Biochemist: How does an antibody grip a surface that mixes carboxylates with greasy side chains? That is the problem posed by the strands and loop of this site on a cupin type-2 domain-containing protein from Sulfurimonadaceae.

The target: MAQATYGATVQIQSLMETPTSKEIRIVMDTGQSMKEHTAPQAITIMVLQGEVRISSDEGEVMLEAGDMVYFAAKVPHALEALSPSVVRLSLAKSDSVSRVLGVLK

The starting Fv: VH: QVQLVESGAEVKKPGSSVKVSCKASGGTLRRLSISWVRQAPGQGPEWMGGIVPTFGLLKYAPKFQGRVTITADDFAGTVYMELSSLRSEDTAMYYCAKQPLKGRDGYIDVWGKGTTVTVSS VL: QSVLTQPPSVSAAPGQKVTISCSGSSSNIGGNDVSWYQQLPGTAPKLLIYDDNKRPSGIPDRFSGSKSGTSATLGITGLQTGDEADYYCGTHDSSNARVLVFGGGTKLTVL

The predicted pose of the binder on its target:
């Protein structure tokens, strides 16, 4: 990822849409977060660079580059970057990028 | 308090596979970080891999990648470790173990009692 | 062969003090927290020290841990015959997928 650009706020970039999924890059500088929320369909979250705390109502885990987690539909979750981070989010085709942007308010 | 109990001892032939189970009690399996560690006679422990069922997070030590499979059955409260293509060098005590569900630097805070896997012709 | 190096054995009389060393590198001990485990004969290992120098509940303060650079040390004072065991250091290895690695062990004999 030659062009991770960190800003004052979390950056959401739509990467591609496949027949089954929507692929999104999330760029987070140290201390930036996505507050607790749910998705209407299952999602996967992969850390491409950096360190990210992932939490839910069932616990939390620290992820580093190469780590991936899964959340079933409607399971509350939150993210916090502990270092400059690049995250890939995979959504179901019926989900929307605008919902993800809405988490940022 | 979490308690971990491995399945019974096994004797296996070279080239076969073994699947060891670990029943977790005193806690909810989904919220645990469970690892497998083995210890050959006269040697130190060797971490093989781990799973955090809540997040679908799965890691394997590179030495065992391709031979080890770790799975969990949340309903049964059980984690499984399968080691394939067994060799005599795989003869060891196998432990399931709990690590804290946080932080970058983990340690093992609960060990199972262990179960012996013997590989002999 | 272990990434973390421990002396194969140490011994001392009851009531005395002993130290057990654990040598590693910048990718393991130098950058990650160290834990220590006691394995009594015929039993599973038990956590003795975590986060370099902290004791879990139930571990007496005569057990202590320290770290300097790429080396860690377990100290045991007031030795008792029940302390005869194998002792292992452990830490993560940042150069190898952050796997948890252990020393080869040190057998403590109490005379």
């Amino acid at each position: 990822m030659a062009q991770a650009t960190y800003g004052a706020t979390v950056q959401i970039q739509s990467l591609m849409e496949t027949p089954t999924s929507k692929e999104i890059r999330i760029v987070m500088d140290t201390g930036q977060s996505m507050k607790e929320h749910t998705a209407p369909q299952a999602i996967t979250i992969m850390v491409l660079q950096g360190e990210v705390r992932i939490s839910s109502d069932e616990g939390e885990v620290m992820l580093e580059a190469g780590d991936m987690v899964y959340f079933a539909a409607k399971v509350p979750h939150a993210l916090e970057a502990l270092s400059p981070s690049v995250v890939r989010l995979s959504l179901a085709k019926s989900d929307s990028v605008s919902r993800v942007l809405g988490v940022l308010k | 308090q979490v308690q971990l109990v491995e399945s019974g001892a096994e004797v296996k032939k070279p080239g076969s596979s073994v699947k060891v189970s670990c029943k977790a009690s005193g806690g909810t399996l989904r919220r645990l970080s469970i690892s497998w560690v083995r210890q050959a006679p006269g040697q130190g422990p060797e971490w093989m891999g781990g799973i955090v069922p809540t997040f679908g997070l799965l890691k394997y030590a590179p030495k065992f990648q391709g031979r080890v499979t770790i799975t969990a059955d949340d309903f049964a409260g059980t984690v499984y470790m399968e080691l394939s293509s067994l060799r005599s060098e795989d003869t060891a005590m196998y432990y399931c173990a709990k690590q804290p569900l946080k932080g970058r630097d983990g340690y093992i805070d609960v060990w199972g009692k262990g179960t012996t896997v013997t590989v002999s012709s | 062969q272990s990434v973390l190096t421990q002396p194969p054995s140490v011994s001392a009389a009851p009531g005395q003090k002993v130290t057990i060393s654990c040598s590693g590198s910048s990718s393991n001990i130098g950058g990650n927290d160290v834990s220590w485990y006691q394995q009594l004969p015929g039993t599973a290992p038990k956590l003795l020290i975590y986060d370099d120098n902290k004791r879990p509940s139930g571990i007496p303060d005569r057990f202590s841990g320290s770290k300097s650079g790429t080396s860690a040390t377990l100290g045991i004072t007031g030795l008792q015959t029940g302390d005869e065991a194998d002792y292992y250091c452990g830490t993560h290895d940042s150069s190898n997928a952050r796997v948890l690695v252990f020393g080869g062990g040190t057998k403590l004999t109490v005379l």

Structural biologist: Every structure and outcome here comes from computation, with nothing measured at the bench. H: and L: mark the antibody's heavy and light chains, numbered sequentially, and target residues have no prefix. Each mutant is compared with the incumbent, the best design so far.

Biochemist: The starting Fv has no reliable placement, so H:L57 in CDR-H2 has no known partners. Is H:L57→H an upgrade?

Structural biologist: No, a predicted downgrade. The mutant is also unplaced, so contacts cannot say why.

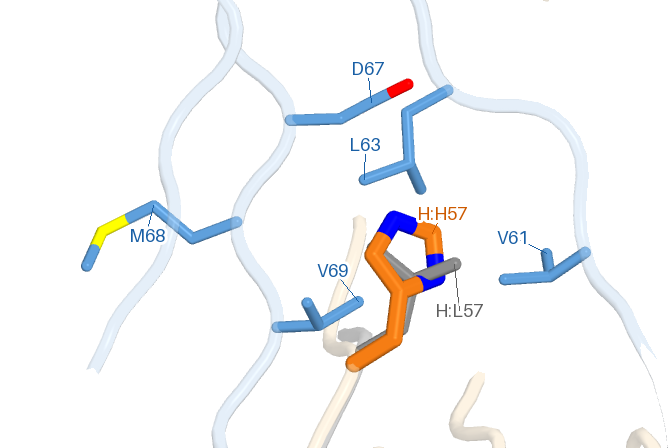
H:L57→H near target V61, L63, D67, M68 and V69, with the old side chain gray, the new one orange and target residues blue. Here and below, any dashes link polar atoms that lie close in one sampled model; the text counts only contacts that most of the models share.

Biochemist: H:L101 in CDR-H3 likewise lacks assignable contacts. How would you characterise H:L101→Y?

Structural biologist: Unfavourable: predicted binding suffers. Again, there is no dependable pose to interpret.

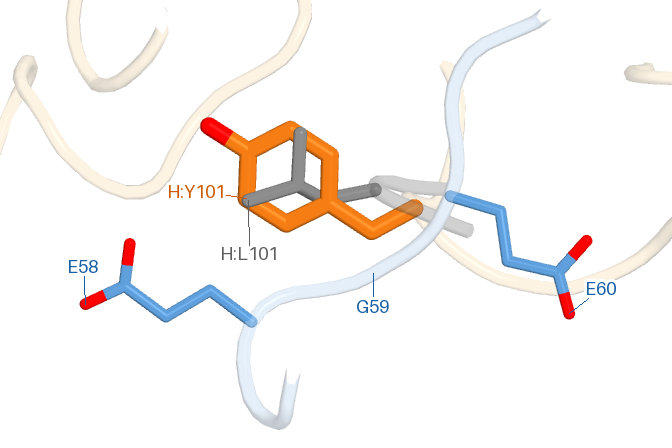
H:L101→Y near target E58, G59 and E60, with the old binder laid onto the new pose.

Biochemist: H:F55 in CDR-H2 has no established partners either. Is H:F55→I enhancing, neutral or detrimental?

Structural biologist: Enhancing, by prediction, and it becomes the incumbent. A credible pose appears, with H:I55 against V61, V69 and F71 and a main-chain hydrogen bond to Y70. The compact, branched side chain probably fits this hydrophobic patch better than a ring.

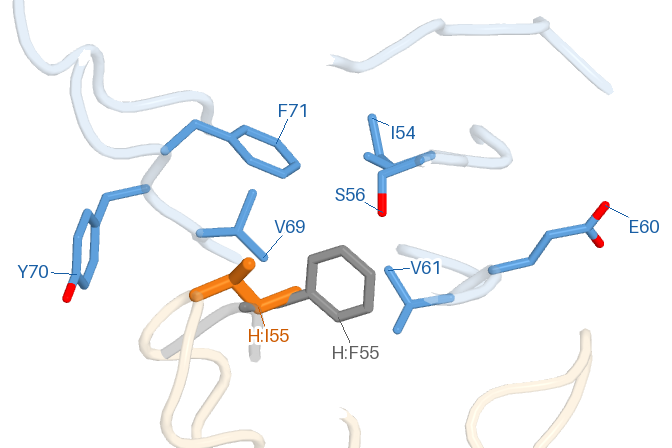
H:F55→I among target I54, S56, E60, V61, V69, Y70 and F71.

Biochemist: H:G103 in CDR-H3 now grazes E60, V61 and M62. Does H:G103→R show enhanced affinity?

Structural biologist: No, predicted affinity is diminished, and the pose becomes uncertain. Despite the nearby acid, there may be no room for arginine.

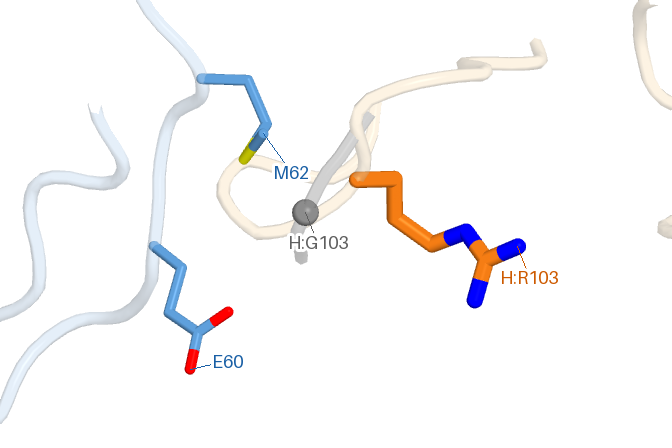
H:G103→R near target E60 and M62, with the mutant laid onto the earlier design's pose.

Biochemist: H:R31 in CDR-H1 rests against E58. With H:R31→F, gain, loss or no real change?

Structural biologist: No real change is predicted, so the incumbent stays. The ring meets S56, G59 and F71, while V61 trades contact with H:I55 for H:L101. These exchanges may simply cancel.

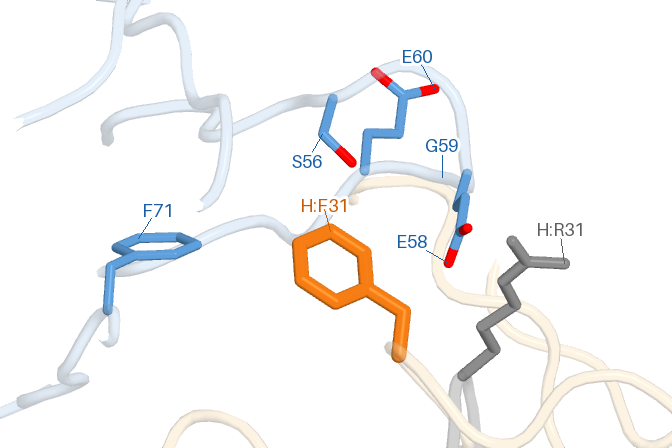
H:R31→F beside target S56, E58, G59, E60 and F71.

Biochemist: H:T54 in CDR-H2 only brushes Y70. Is H:T54→K an upgrade?

Structural biologist: More of a predicted sidegrade, and it isn't kept. Lysine lies against E58 and forms a salt bridge, but the cost of desolvating both charges may offset that.

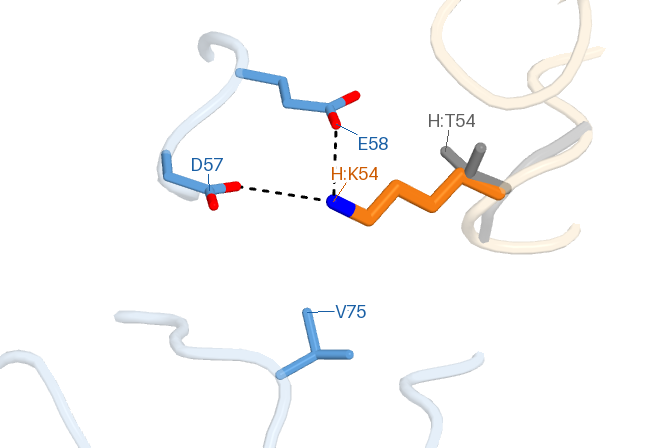
H:T54→K near target D57, E58 and V75.

Biochemist: H:L101 now touches G59 and makes a main-chain hydrogen bond with E60. What is the effect of H:L101→Y in this background?

Structural biologist: Unfavourable: modelled binding suffers, and the placement is no longer trustworthy. The larger ring may disturb that backbone pairing.

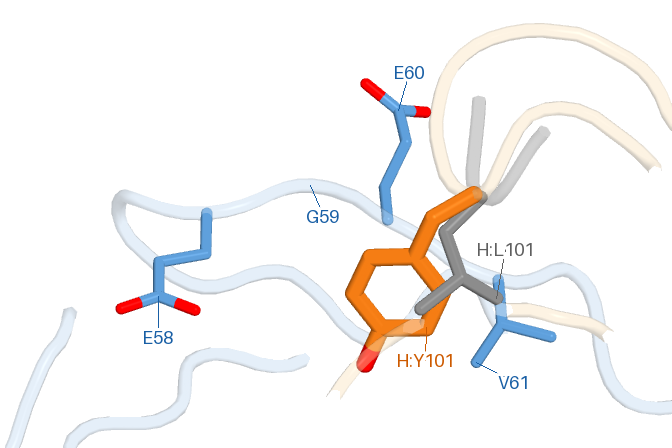
H:L101→Y beside target E58, G59, E60 and V61.

Biochemist: L:R98 in CDR-L3 leans on E64. How do you classify L:R98→H?

Structural biologist: Enhancing in the prediction, so we carry it forward. Histidine keeps the contact and adds a hydrogen bond to E64, although H:K102 loses its main-chain bond to E60. The shorter side chain may present its donor at a better distance.

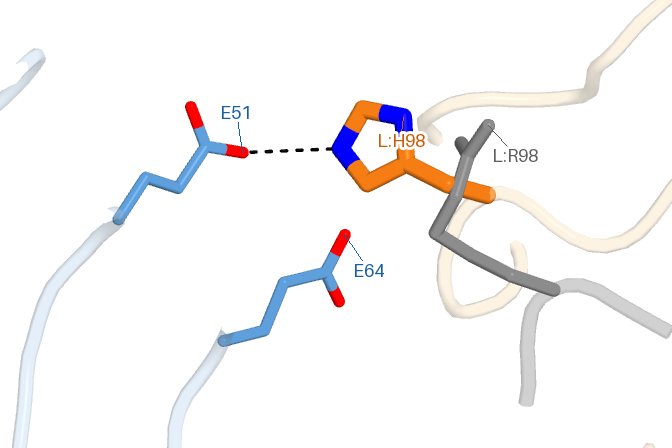
L:R98→H near target E51 and E64.

Biochemist: In this incumbent, H:G103 bonds to E60 backbone to backbone. Does H:G103→R enhance affinity here?

Structural biologist: No, computed affinity falls. Arginine loses that bond and merely skims M62. H:L57 also leaves V61, though H:K59 gains a salt bridge to E64. Glycine probably permits a close approach that a long side chain obstructs.

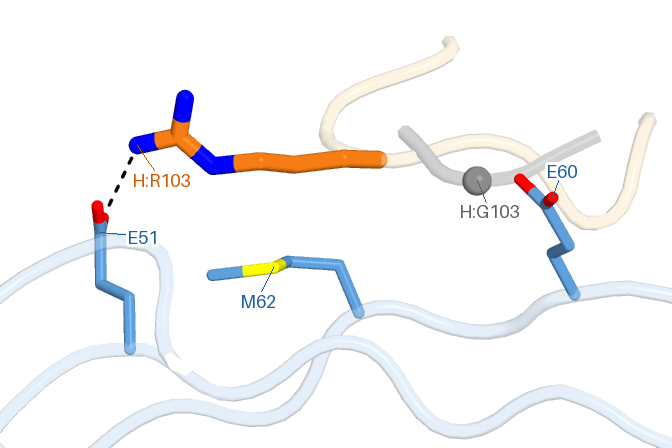
H:G103→R near target E51, E60 and M62.

Biochemist: H:R31 still lies against E58. Say we make H:R31→K: gain, loss or neither?

Structural biologist: No real change in predicted binding, so arginine stays. Lysine makes the same contact. Given the phenylalanine result, this position seems tolerant.

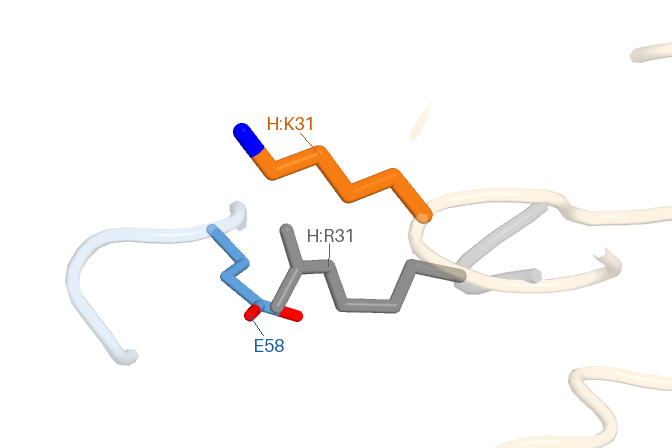
H:R31→K beside target E58.

Biochemist: In CDR-H2, H:G56 lightly contacts M68 and Y70, and H:L58 grazes D67. Is H:G56→L + H:L58→M an upgrade?

Structural biologist: Yes, a predicted upgrade, and both are kept. H:L56 settles against Y70, while H:M58 has no persistent target partner. Covering the aromatic ring could explain it, but neither mutation appears alone, so neither can take the credit.

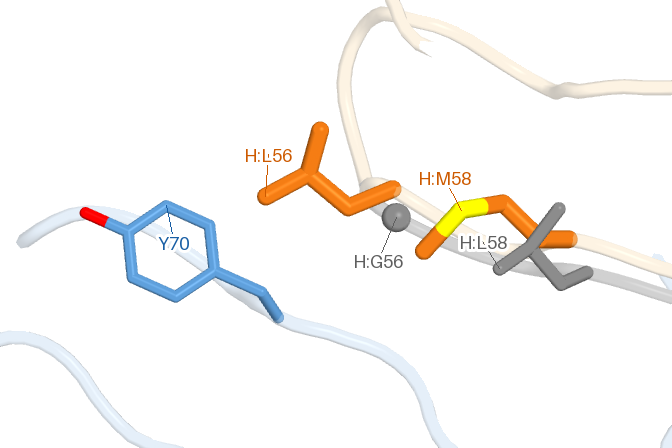
H:G56→L + H:L58→M, shown with target Y70.

Biochemist: H:R104 in CDR-H3 forms a salt bridge with E51 and touches M62. How would you characterise H:R104→Y?

Structural biologist: Favourable: predicted binding improves, giving a new incumbent. Tyrosine hydrogen-bonds to E51 and E64 and lies against E51 and M62. A rigid ring with a polar tip apparently serves this mixed surface better than a flexible cation.

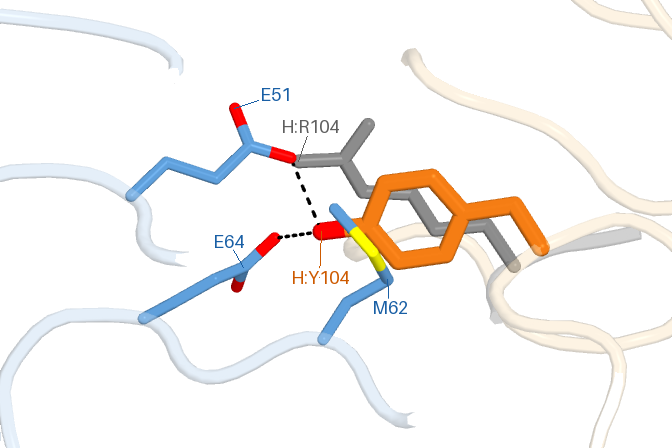
H:R104→Y among target E51, M62 and E64.

Biochemist: H:L57 now nestles among V61, L63, D67 and V69. Enhancing, neutral or detrimental for H:L57→F?

Structural biologist: Detrimental, as modelled. Phenylalanine keeps those partners, but H:K59 loses its hydrogen bond to the M62 backbone, H:L101 leaves V61, and H:Y104 loses its bond to E51. Since histidine also fares worse, a ring here may displace the neighbouring contacts.

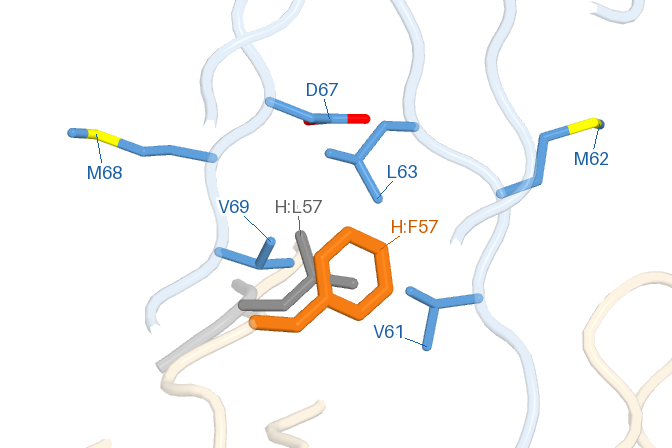
H:L57→F among target V61, M62, L63, D67, M68 and V69.

Biochemist: H:T54 currently hydrogen-bonds to E58. Does H:T54→N bind more tightly than the incumbent?

Structural biologist: No, predicted affinity is greatly diminished. Asparagine loses E58 and only brushes Y70. H:L101 gives up its G59 contact and E60 bond, and H:Y104 no longer rests against E51. Threonine and the earlier lysine can both engage E58, so that link may help steady the interface.

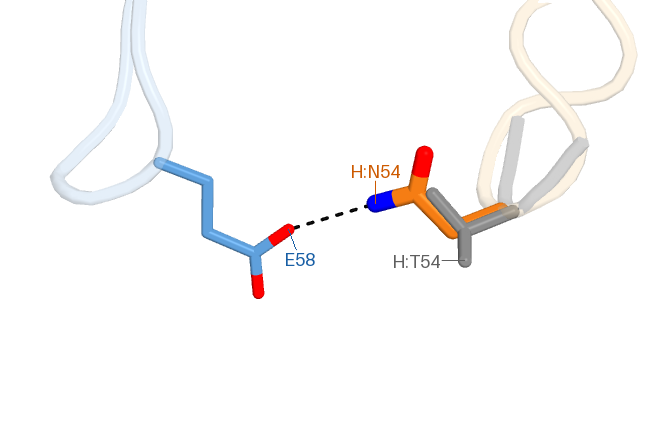
H:T54→N near target E58.

Biochemist: H:L101 at this stage touches E58, G59 and V61 and has its main-chain bond to E60. Gain, loss or no real change for H:L101→Y?

Structural biologist: A large predicted loss. Tyrosine contacts E58 through V61, but both its own backbone bond to E60 and that of H:G103 disappear. So do the hydrogen bonds from H:K59 to M62 and H:Y104 to E51, though H:K59 gains a salt bridge with E64. The ring probably pries CDR-H3 off the strand.

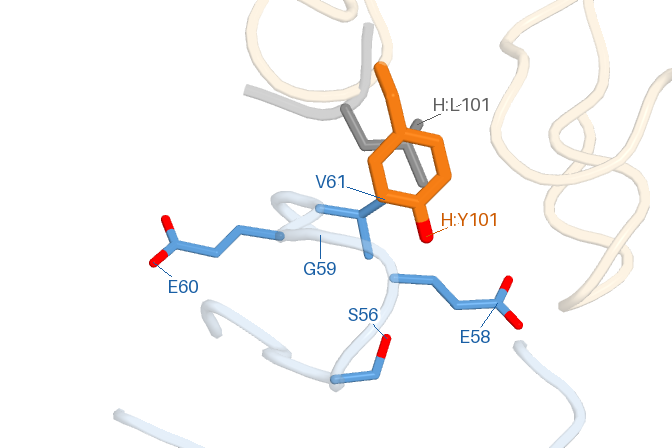
H:L101→Y beside target S56, E58, G59, E60 and V61.

Biochemist: Which design comes out best overall?

Structural biologist: The one carrying H:F55→I + H:G56→L + H:L58→M + H:R104→Y + L:R98→H. It is predicted to bind far better than the start, with moderate confidence in its interface.

Its sequence: VH: QVQLVESGAEVKKPGSSVKVSCKASGGTLRRLSISWVRQAPGQGPEWMGGIVPTILLMKYAPKFQGRVTITADDFAGTVYMELSSLRSEDTAMYYCAKQPLKGYDGYIDVWGKGTTVTVSS VL: QSVLTQPPSVSAAPGQKVTISCSGSSSNIGGNDVSWYQQLPGTAPKLLIYDDNKRPSGIPDRFSGSKSGTSATLGITGLQTGDEADYYCGTHDSSNAHVLVFGGGTKLTVL

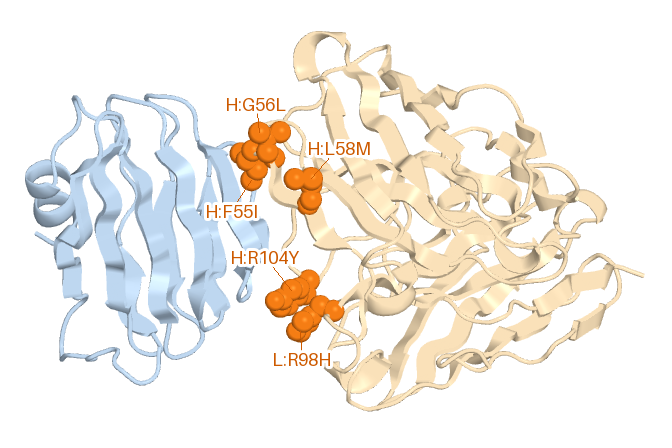
The final complex, with the target pale blue, the binder pale orange and side chains that differ from the start as orange spheres.

Biochemist: So what does this target want from a binder?

Structural biologist: The predictions favor aliphatic side chains at H:I55 and H:L57, covering V61, L63, V69 and F71, with H:L56 against Y70 as part of the paired mutation. They also favor backbone pairing, from H:I55 to Y70 and from H:L101 and H:G103 to E60.

Around the acids, they favor well-placed hydrogen bonds: H:T54 to E58, and H:Y104 to E51 and E64. Histidine is preferred to arginine at L:98, although its E64 bond is not evident in the final model. H:R30 and H:K59 supply salt bridges to E58 and D67, but neither is tested by mutation, and H:31 accepts varied side chains.

The things to avoid are rings at H:55, H:57 and H:101, a long side chain at H:103, and asparagine at H:54. Acidic as this site is, adding positive charge brings no predicted gain at either position tried.